Substitutions in a nanobody against Q9XHZ8

The target was the protein with UniProt accession Q9XHZ8, modelled with this sequence: MGDTKVETISRLAQWRIENFGPCSFKKSDPFKVGIWNWHLSIERNRYLSVRLFPELSRVSKEQPPVAKFVLRVSNVGPNRRFYISPVYEKLLRTTDDCVWHVDSSFHGRFTIDVEFLDLKICPVNGGEASPVWPTDATMQSISTQTTLKCLSRMLEESILTDVIIHTADGTLSAHKAILSASSTVFKSMFHHDLMEKESSTIHIDDMSRESCMALLSYLYGNITQEEFWKHRLALLGAANKYDITDLKAACEESLMEDINSSNVLERLQEAWLYQLEKLKKGCLMYLFDFGKIYDVREEISSFFRQADRELMLEMFQEVLSVWKPV

The starting binder was a nanobody (VHH): EVQLLESGGGEVQPGGSLRLSCAASGFTFSSYAISWYRQAPGKQREWVSTITGPGSSNYAASVQGRFTISRDNAKNTLYLQMSSLRAEDTAVYYCAAIGWSGGYEYDYWGQGTLVTVKP

Folding the sequences together gives this model.
């Protein structure tokens, strides 16, 4: 398999470079995104220069792309380095319209990713640019967006709320039906109350008002990515406590994404507490990667003094599994 | 056939303790949240406690700190340890599995066991 081919899936293109040595230039085979064939190229001087450009054609001359995109370069192997460009938004007509200088030297094996965030066809006759990826406007999509707006209003304006939630530092109003539909615990809690018109009161004393609002935002379908990131641990605890399986899984996946030496032991403890097998294995794999356990040597003694005996046994068994000869 | 069979009810003095059991059969017990409810004479049935499949517990405010729900998945048995019992705890206690699985709603109840706290 040659190392000039770019693999594409939807809005993502990836160029896996297998052998970039002392040569000063390499250009990918064309790859199609939207109506254009594209190339990536790399040039080595003091640093790596990455270019993205459409293949010269009648199409690219008459209808050049306006692209919003991000470039990424990462090496493969034990000494991993990862660089991300600014978000570019550019009219791309020539090889010089997008040049990204990576402040590092790469050689050997590495990958270059392009993620197209938006892509438009810009007619040269001065007409309005048209999107390559039109908004999904099917009746199902319209219905879904309308429903999300309704749920957002119901929460924000407290429309016909029927439960008051007392948190550690304030109160919130919500709907028993939404809570019950999302959680078997809330469903059990309200089983006989769903037919009554009177408001109920519940206590969630282990969450702040802000973190509980994040939980409600999730259940009503309007949580932002920033709100999710800020409250990931509180949401994990709530998802476990109230048996909200999809949220629990989402929190687990998010916590796996940024495992590092400063958080790995805490996350291993959380994974044990909440029975999160993927996160547990991710933390163990991180720790037993060469040299990484030394980075937590100051914290590891305290961690072992407080860790459950069964967790310590499992960690030891994983050491034996990881270090087993081939 | 799904069955939930409660036992352990009886008469007790105020401040006393009882342990209720619920034997479950006909379903994969360890996969389901199981709950205790109670119904006092002349009152509506009320939620007491729920334990999830993984073992997370929730309690009604009226019993928090006095009652402990637990499960033994090897024996397919749900427990409710009741302590510091009061006259208002007098009720028929029911074991229930309520929820949904694969988009299908389920609602299974035991026959109940009577707990009487004498004045």
């Amino acid at each position: 398999m040659g190392d000039t081919k770019v693999e594409t899936i939807s809005r993502l293109a990836q160029w896996r470079i297998e052998n970039f040595g002392p040569c000063s230039f390499k250009k990918s085979d064309p790859f199609k995104v939207g109506i254009w064939n594209w190339h990536l190229s790399i040039e080595r001087n003091r640093y790596l220069s990455v270019r993205l450009f459409p293949e010269l054609s009648r199409v690219s001359k008459e209808q050049p792309p306006v692209a919003k995109f991000v470039l990424r370069v990462s090496n493969v192997g034990p000494n991993r380095r990862f660089y991300i460009s600014p978000v570019y938004e550019k009219l791309l007509r020539t090889t010089d319209d997008c040049v990204w200088h990576v402040d590092s030297s790469f050689h050997g094996r590495f990958t270059i990713d392009v993620e197209f965030l938006d892509l438009k066809i810009c007619p040269v006759n001065g007409g309005e640019a048209s999107p390559v990826w039109p908004t999904d406007a099917t009746m199902q999509s319209i219905s879904t967006q309308t429903t999300l707006k309704c749920l957002s209003r119901m929460l924000e304006e407290s429309i016909l709320t029927d439960v008051i939630i007392h948190t550690a530092d304030g109160t919130l109003s919500a709907h028993k039906a939404i809570l019950s539909a999302s959680s078997t615990v809330f469903k059990s809690m309200f089983h006989h109350d769903l037919m009554e018109k009177e408001s109920s009161t519940i206590h969630i004393d282990d969450m702040s008002r802000e973190s509980c609002m994040a939980l409600l935002s999730y259940l009503y379908g309007n949580i932002t990515q920033e709100e999710f990131w800020k409250h990931r641990l509180a949401l994990l605890g709530a998802a476990n406590k109230y048996d909200i399986t999809d949220l629990k899984a989402a929190c687990e996946e998010s916590l796996m994404e940024d495992i590092n030496s400063s958080n790995v032991l805490e996350r291993l403890q959380e994974a044990w507490l909440y029975q999160l097998e993927k996160l547990k294995k991710g933390c163990l794999m991180y720790l037993f990667d060469f040299g990484k356990i030394y980075d937590v040597r100051e914290e590891i003694s305290s961690f072992f003094r407080q860790a459950d005996r069964e967790l310590m046994l499992e960690m030891f068994q994983e050491v034996l599994s990881v270090w087993k000869p081939v | 056939e799904v069955q939930l069979l409660e036992s352990g009810g009886g008469e007790v003095q105020p401040g006393g303790s009882l342990r209720l059991s619920c034997a479950a059969s006909g379903f994969t017990f360890s996969s389901y949240a199981i709950s205790w409810y109670r119904q006092a004479p002349g009152k509506q049935r009320e939620w007491v406690s729920t334990i999830t499949g993984p073992g997370s517990s929730n309690y009604a405010a009226s019993v928090q700190g006095r009652f402990t729900i637990s499960r033994d998945n090897a024996k397919n048995t749900l427990y409710l340890q009741m302590s510091s019992l009061r006259a208002e705890d007098t009720a028929v206690y029911y074991c229930a599995a309520i929820g949904w699985s694969g988009g299908y709603e389920y609602d299974y109840w035991g026959q109940g066991t009577l707990v009487t706290v004498k004045p």

Residues are numbered sequentially along each chain, without an antibody numbering scheme. The site was largely helical and centred on two stretches of the target, S180 to H192 and N240 to D243. Along the first, the binder's framework residues Y37, R45, W47 and W109 gathered around target S188, M189, H191 and H192, while CDR1 touched target S188 and CDR3 lay around target K187. CDR2 reached from target V185 across to the second stretch.

All structures and binding effects described here were computed, and confirming them would take experiments. Each variant was built on and compared with the template, meaning the best design up to that point.

1. S56L/S57Q, a pair of substitutions in CDR2, was predicted to bind worse than the starting design. S56 had only grazed target N240 and K241, whereas leucine packed against both. S57 had no stable partner, and glutamine just reached target K241. Elsewhere, binder N58 met target M189, binder A61 met target H203, and the backbone of binder I98 hydrogen-bonded to target S188, which lost its packing with binder W47. The added contacts did not account for the result, and neither substitution was carried forward.

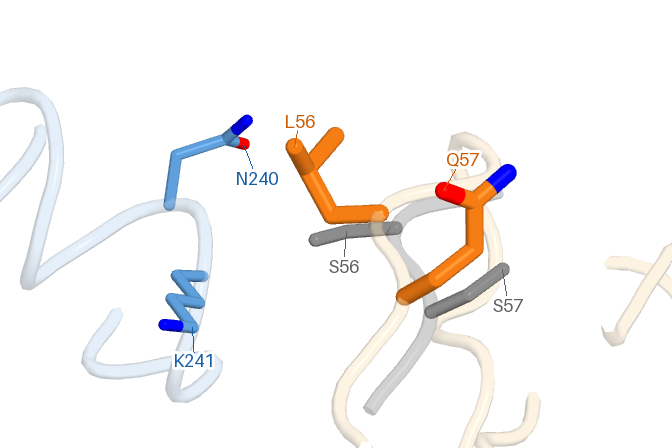
S56L/S57Q beside target N240 and K241, with old side chains in gray, new ones in orange and target residues in blue. Here and below, any dashes link polar atoms that lie close in one sampled model; a bond that most other predictions lack is treated as absent in the text.

2. D107Q in CDR3 gave a predicted loss. The aspartate had made only marginal contact with target H191, yet with glutamine the binder could not be placed reliably on the target. So faint a contact explains little, although the aspartate may have helped to shape its own loop. The template kept D107.

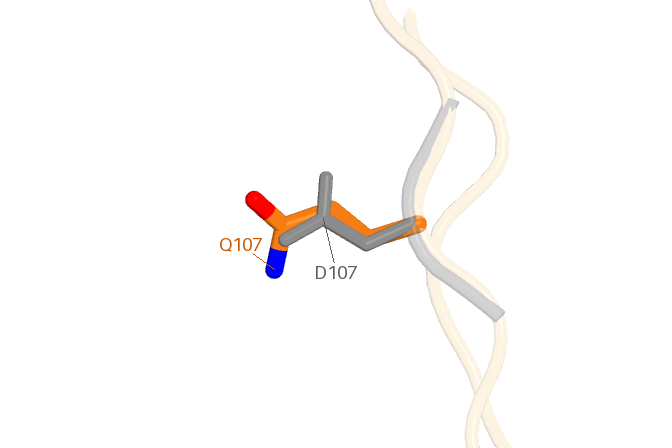
D107Q, with the template overlaid on the variant's pose and no target residue near enough to draw.

3. With G53R/S57T in CDR2, the nanobody was predicted to bind more tightly. Glycine had made no lasting contact, while arginine formed a salt bridge with target D243. Position 57 had no steady partner as either serine or threonine. Pairing a long, positive side chain with the target's carboxylate was the likelier source of the gain, but neither substitution was tested alone. Both entered the template.

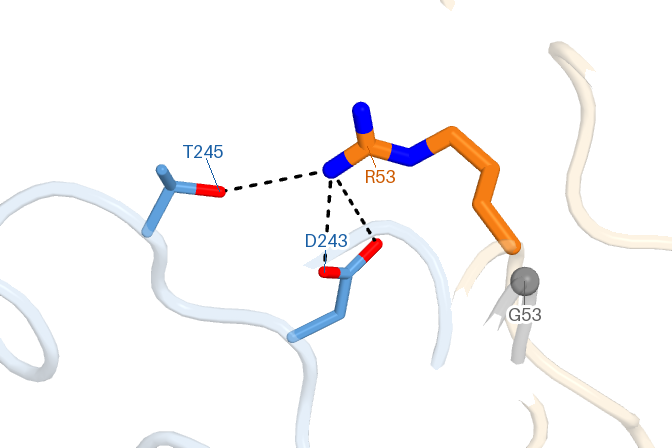
G53R with target D243 and T245.

4. S35K in CDR1 was predicted to bind far more weakly. Serine had hydrogen-bonded to target S188, and the lysine variant had no dependable binding pose. Binder Y37 and W47 also closed around that target serine, so there was probably little room for a long side chain whose charge needs water or an acidic partner. S35 stayed.

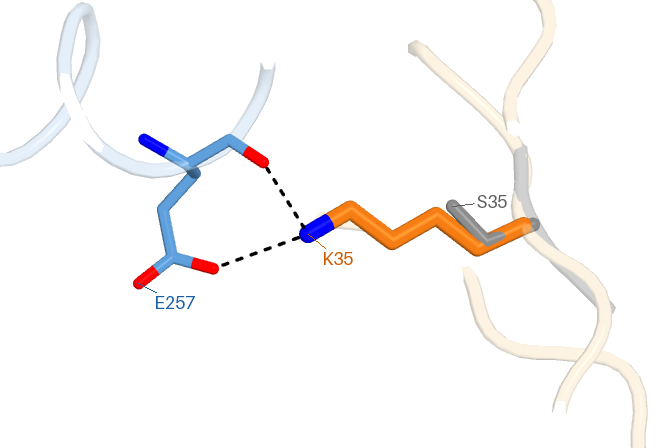
S35K near target E257, with the template overlaid on the variant's pose.

5. R53G/T57R, which moved the arginine along CDR2, brought a large predicted loss. It removed the side chain that paired with target D243 and put the charge at a position that had made no regular contact. The modelled complex was too uncertain to show what R57 did. The missing salt bridge may have contributed, but the starting design had docked with G53, so R57 may have been harmful too. The template was unchanged.

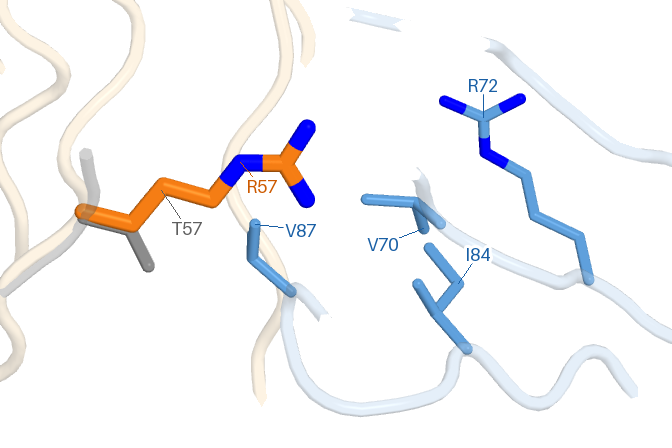
T57R with target V70, R72, I84 and V87, the template superimposed on the variant's pose.

6. A33V in CDR1 was predicted to bind better. Alanine had scarcely reached target T184, and valine, with two more methyl groups, packed against it, plausibly filling a small gap. The neighbouring CDR2 contacts also changed: binder T50 picked up packing with target V185, binder T52 left target D243, and binder S56 lost a hydrogen bond to the backbone of target N240. This variant became the template.

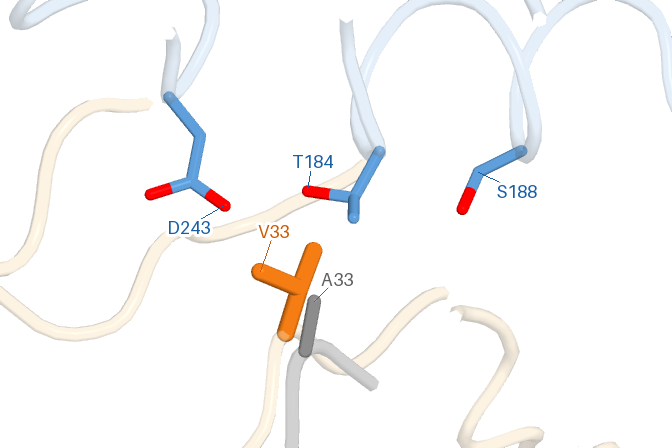
A33V among target T184, S188 and D243.

7. P54S in CDR2 left predicted binding about the same. Proline had lightly touched target N240, K248 and Q275. Serine hydrogen-bonded to target N240 and, through its backbone, to target Q275. Meanwhile, binder T50 lost its packing with target V185, and binder E105 lost its salt bridge with target K187. These changes may have cancelled out, which is a reason to read new hydrogen bonds alongside the rest of the interface. The serine was not adopted.

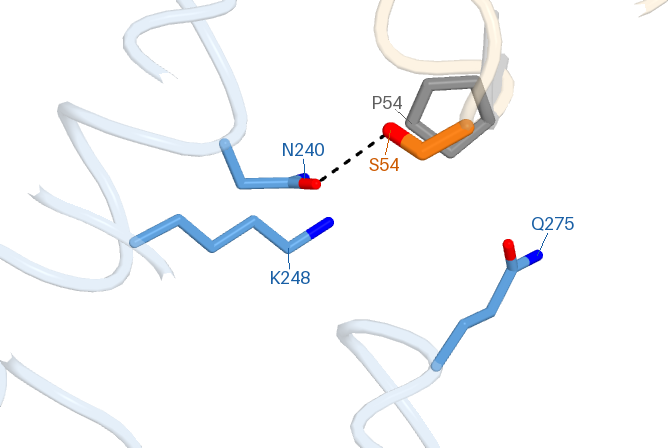
P54S with target N240, K248 and Q275.

8. For N58E in CDR2, predicted binding was far worse. Asparagine had rested against target V185 and K241 and hydrogen-bonded to the latter's backbone. No trustworthy pose emerged for glutamate. A nearby lysine can make an acidic residue look attractive, but a carboxylate cannot donate a hydrogen bond to a backbone carbonyl as an amide can, and it is costly to bury beside a valine. Either effect could have been responsible, and N58 was retained.

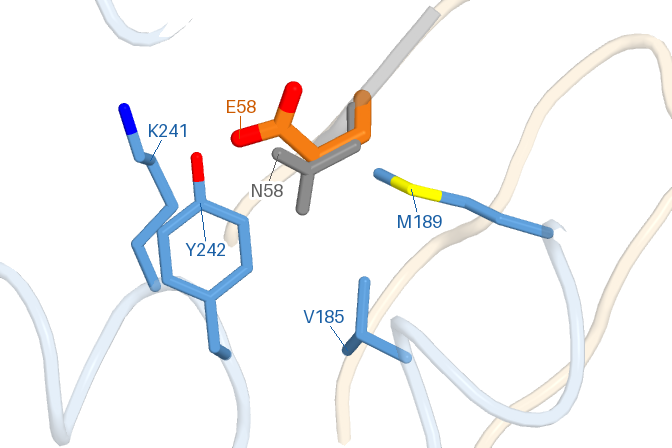
N58E with target V185, M189, K241 and Y242.

9. T50Q, also in CDR2, produced a large predicted loss. Threonine had sat against target V185, while the glutamine variant could not be docked with confidence. A short, branched side chain offers a methyl group at close range, and the longer, polar glutamine probably did not fit the same space. The template kept T50.

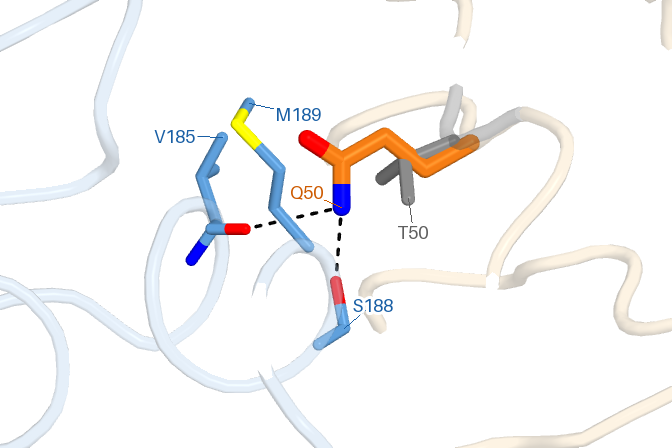
T50Q with target V185, S188 and M189, the template overlaid on the variant's pose.

10. The CDR3 variant I98A was predicted to bind much more weakly. Isoleucine had packed against target K187 and H191, and with alanine the binder's placement became uncertain. The hydrocarbon stem of a lysine and the face of a histidine ring both offer surface to a nonpolar side chain, and alanine was presumably too short to cover them. I98 remained.

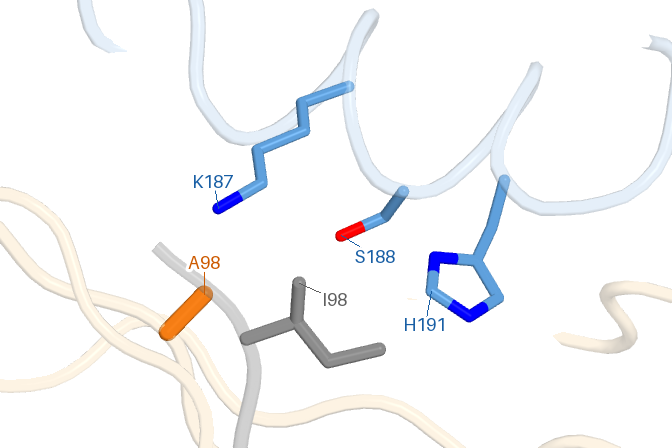
I98A beside target K187, S188 and H191.

11. V33Y in CDR1 was predicted to bind far worse. Valine had packed against target T184, and tyrosine yielded no reliable complex. Taken with A33V, this suggested a space of limited size, which alanine underfilled and an aromatic ring overfilled. Valine stayed in the template.

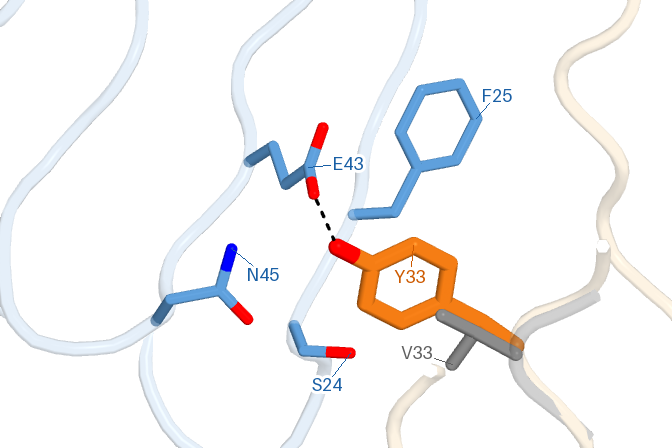
V33Y with target S24, F25, E43 and N45, the template superimposed on the variant's pose.

12. P54T in CDR2 gave a predicted gain. In place of proline's glancing contacts, threonine hydrogen-bonded to target N240 and packed against target Q275. Serine had also bonded to target N240 without a net benefit, so the hydroxyl alone seemed insufficient. The difference may have come from threonine's extra methyl group, or from binder T50 staying against target V185. T54 was carried forward.

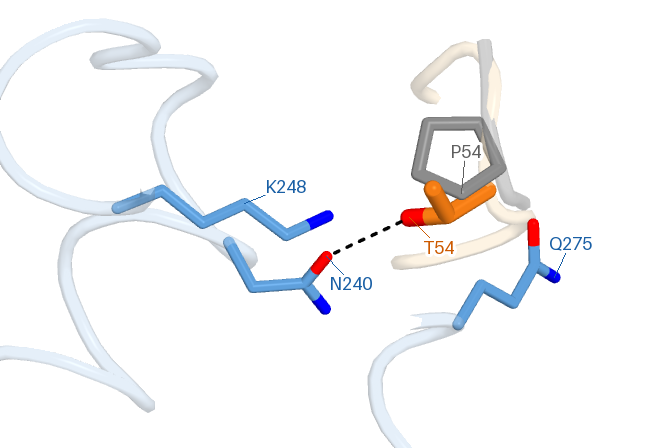
P54T with target N240, K248 and Q275.

13. With D107I in CDR3, the nanobody was predicted to bind far more weakly. Aspartate had only brushed target H191, and the isoleucine variant lacked a credible pose. As with glutamine, direct contacts did not explain the loss. Both replacements removed a negative charge, which may have supported the conformation of CDR3. D107 was kept.

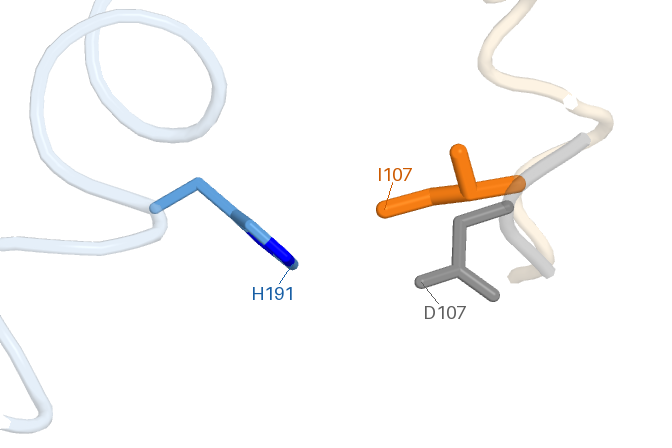
D107I beside target H191.

14. W100K in CDR3 led to a slight predicted loss. Tryptophan had spread over target A181, S182, S183, T184 and K187, whereas lysine only skimmed target T184, K187 and T245. Binder I98 exchanged its contact with target H191 for one with target T184, and binder Q44 and T50 gained packing with target M195 and S188, respectively. Those adjustments may have partly made up for the broad indole ring. The template retained W100.

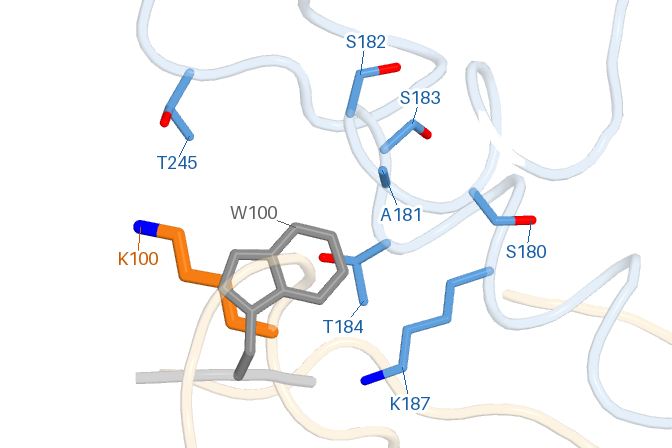
W100K with target S180 to T184, K187 and T245.

The best design overall was variant 12, which carried A33V/G53R/P54T/S57T. It was predicted to bind far better than the starting design, and its interface was modelled with moderate confidence.

Its sequence was: EVQLLESGGGEVQPGGSLRLSCAASGFTFSSYVISWYRQAPGKQREWVSTITRTGSTNYAASVQGRFTISRDNAKNTLYLQMSSLRAEDTAVYYCAAIGWSGGYEYDYWGQGTLVTVKP

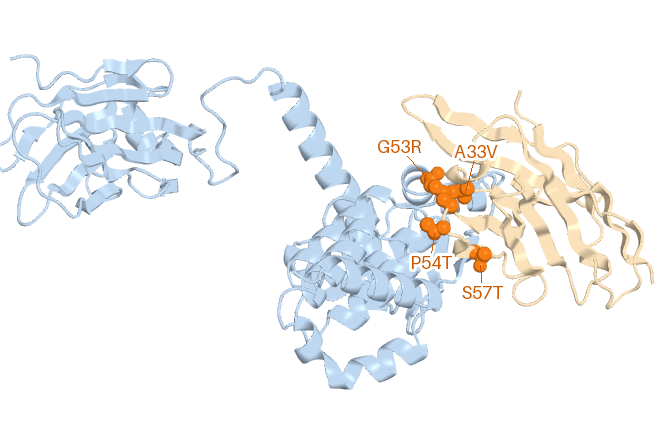
The whole final complex, with the target in pale blue, the binder in pale orange and the A33V/G53R/P54T/S57T side chains as orange spheres.

Against this target, the predictions favored compact binder side chains facing the helix from target T184 to M189: valine at 33 against target T184, serine at 35 bonded to target S188, and threonine at 50 against target V185. Larger nonpolar residues suited the surface around target K187, where replacing binder I98 with alanine cost much more than replacing binder W100 with lysine. Framework Y37, R45, W47 and W109 covered target S188, M189, H191 and H192, although they were never varied.

In CDR2, the predictions favored polar groups with specific partners: asparagine at 58 for the backbone of target K241, threonine at 54 for target N240 and Q275, and probably arginine at 53 for target D243, introduced together with T57. They disfavored long or bulky side chains at binder positions 33, 35 and 50, glutamate at 58, the pairs S56L/S57Q and R53G/T57R, and both replacements of binder D107, despite its minimal contact with the target.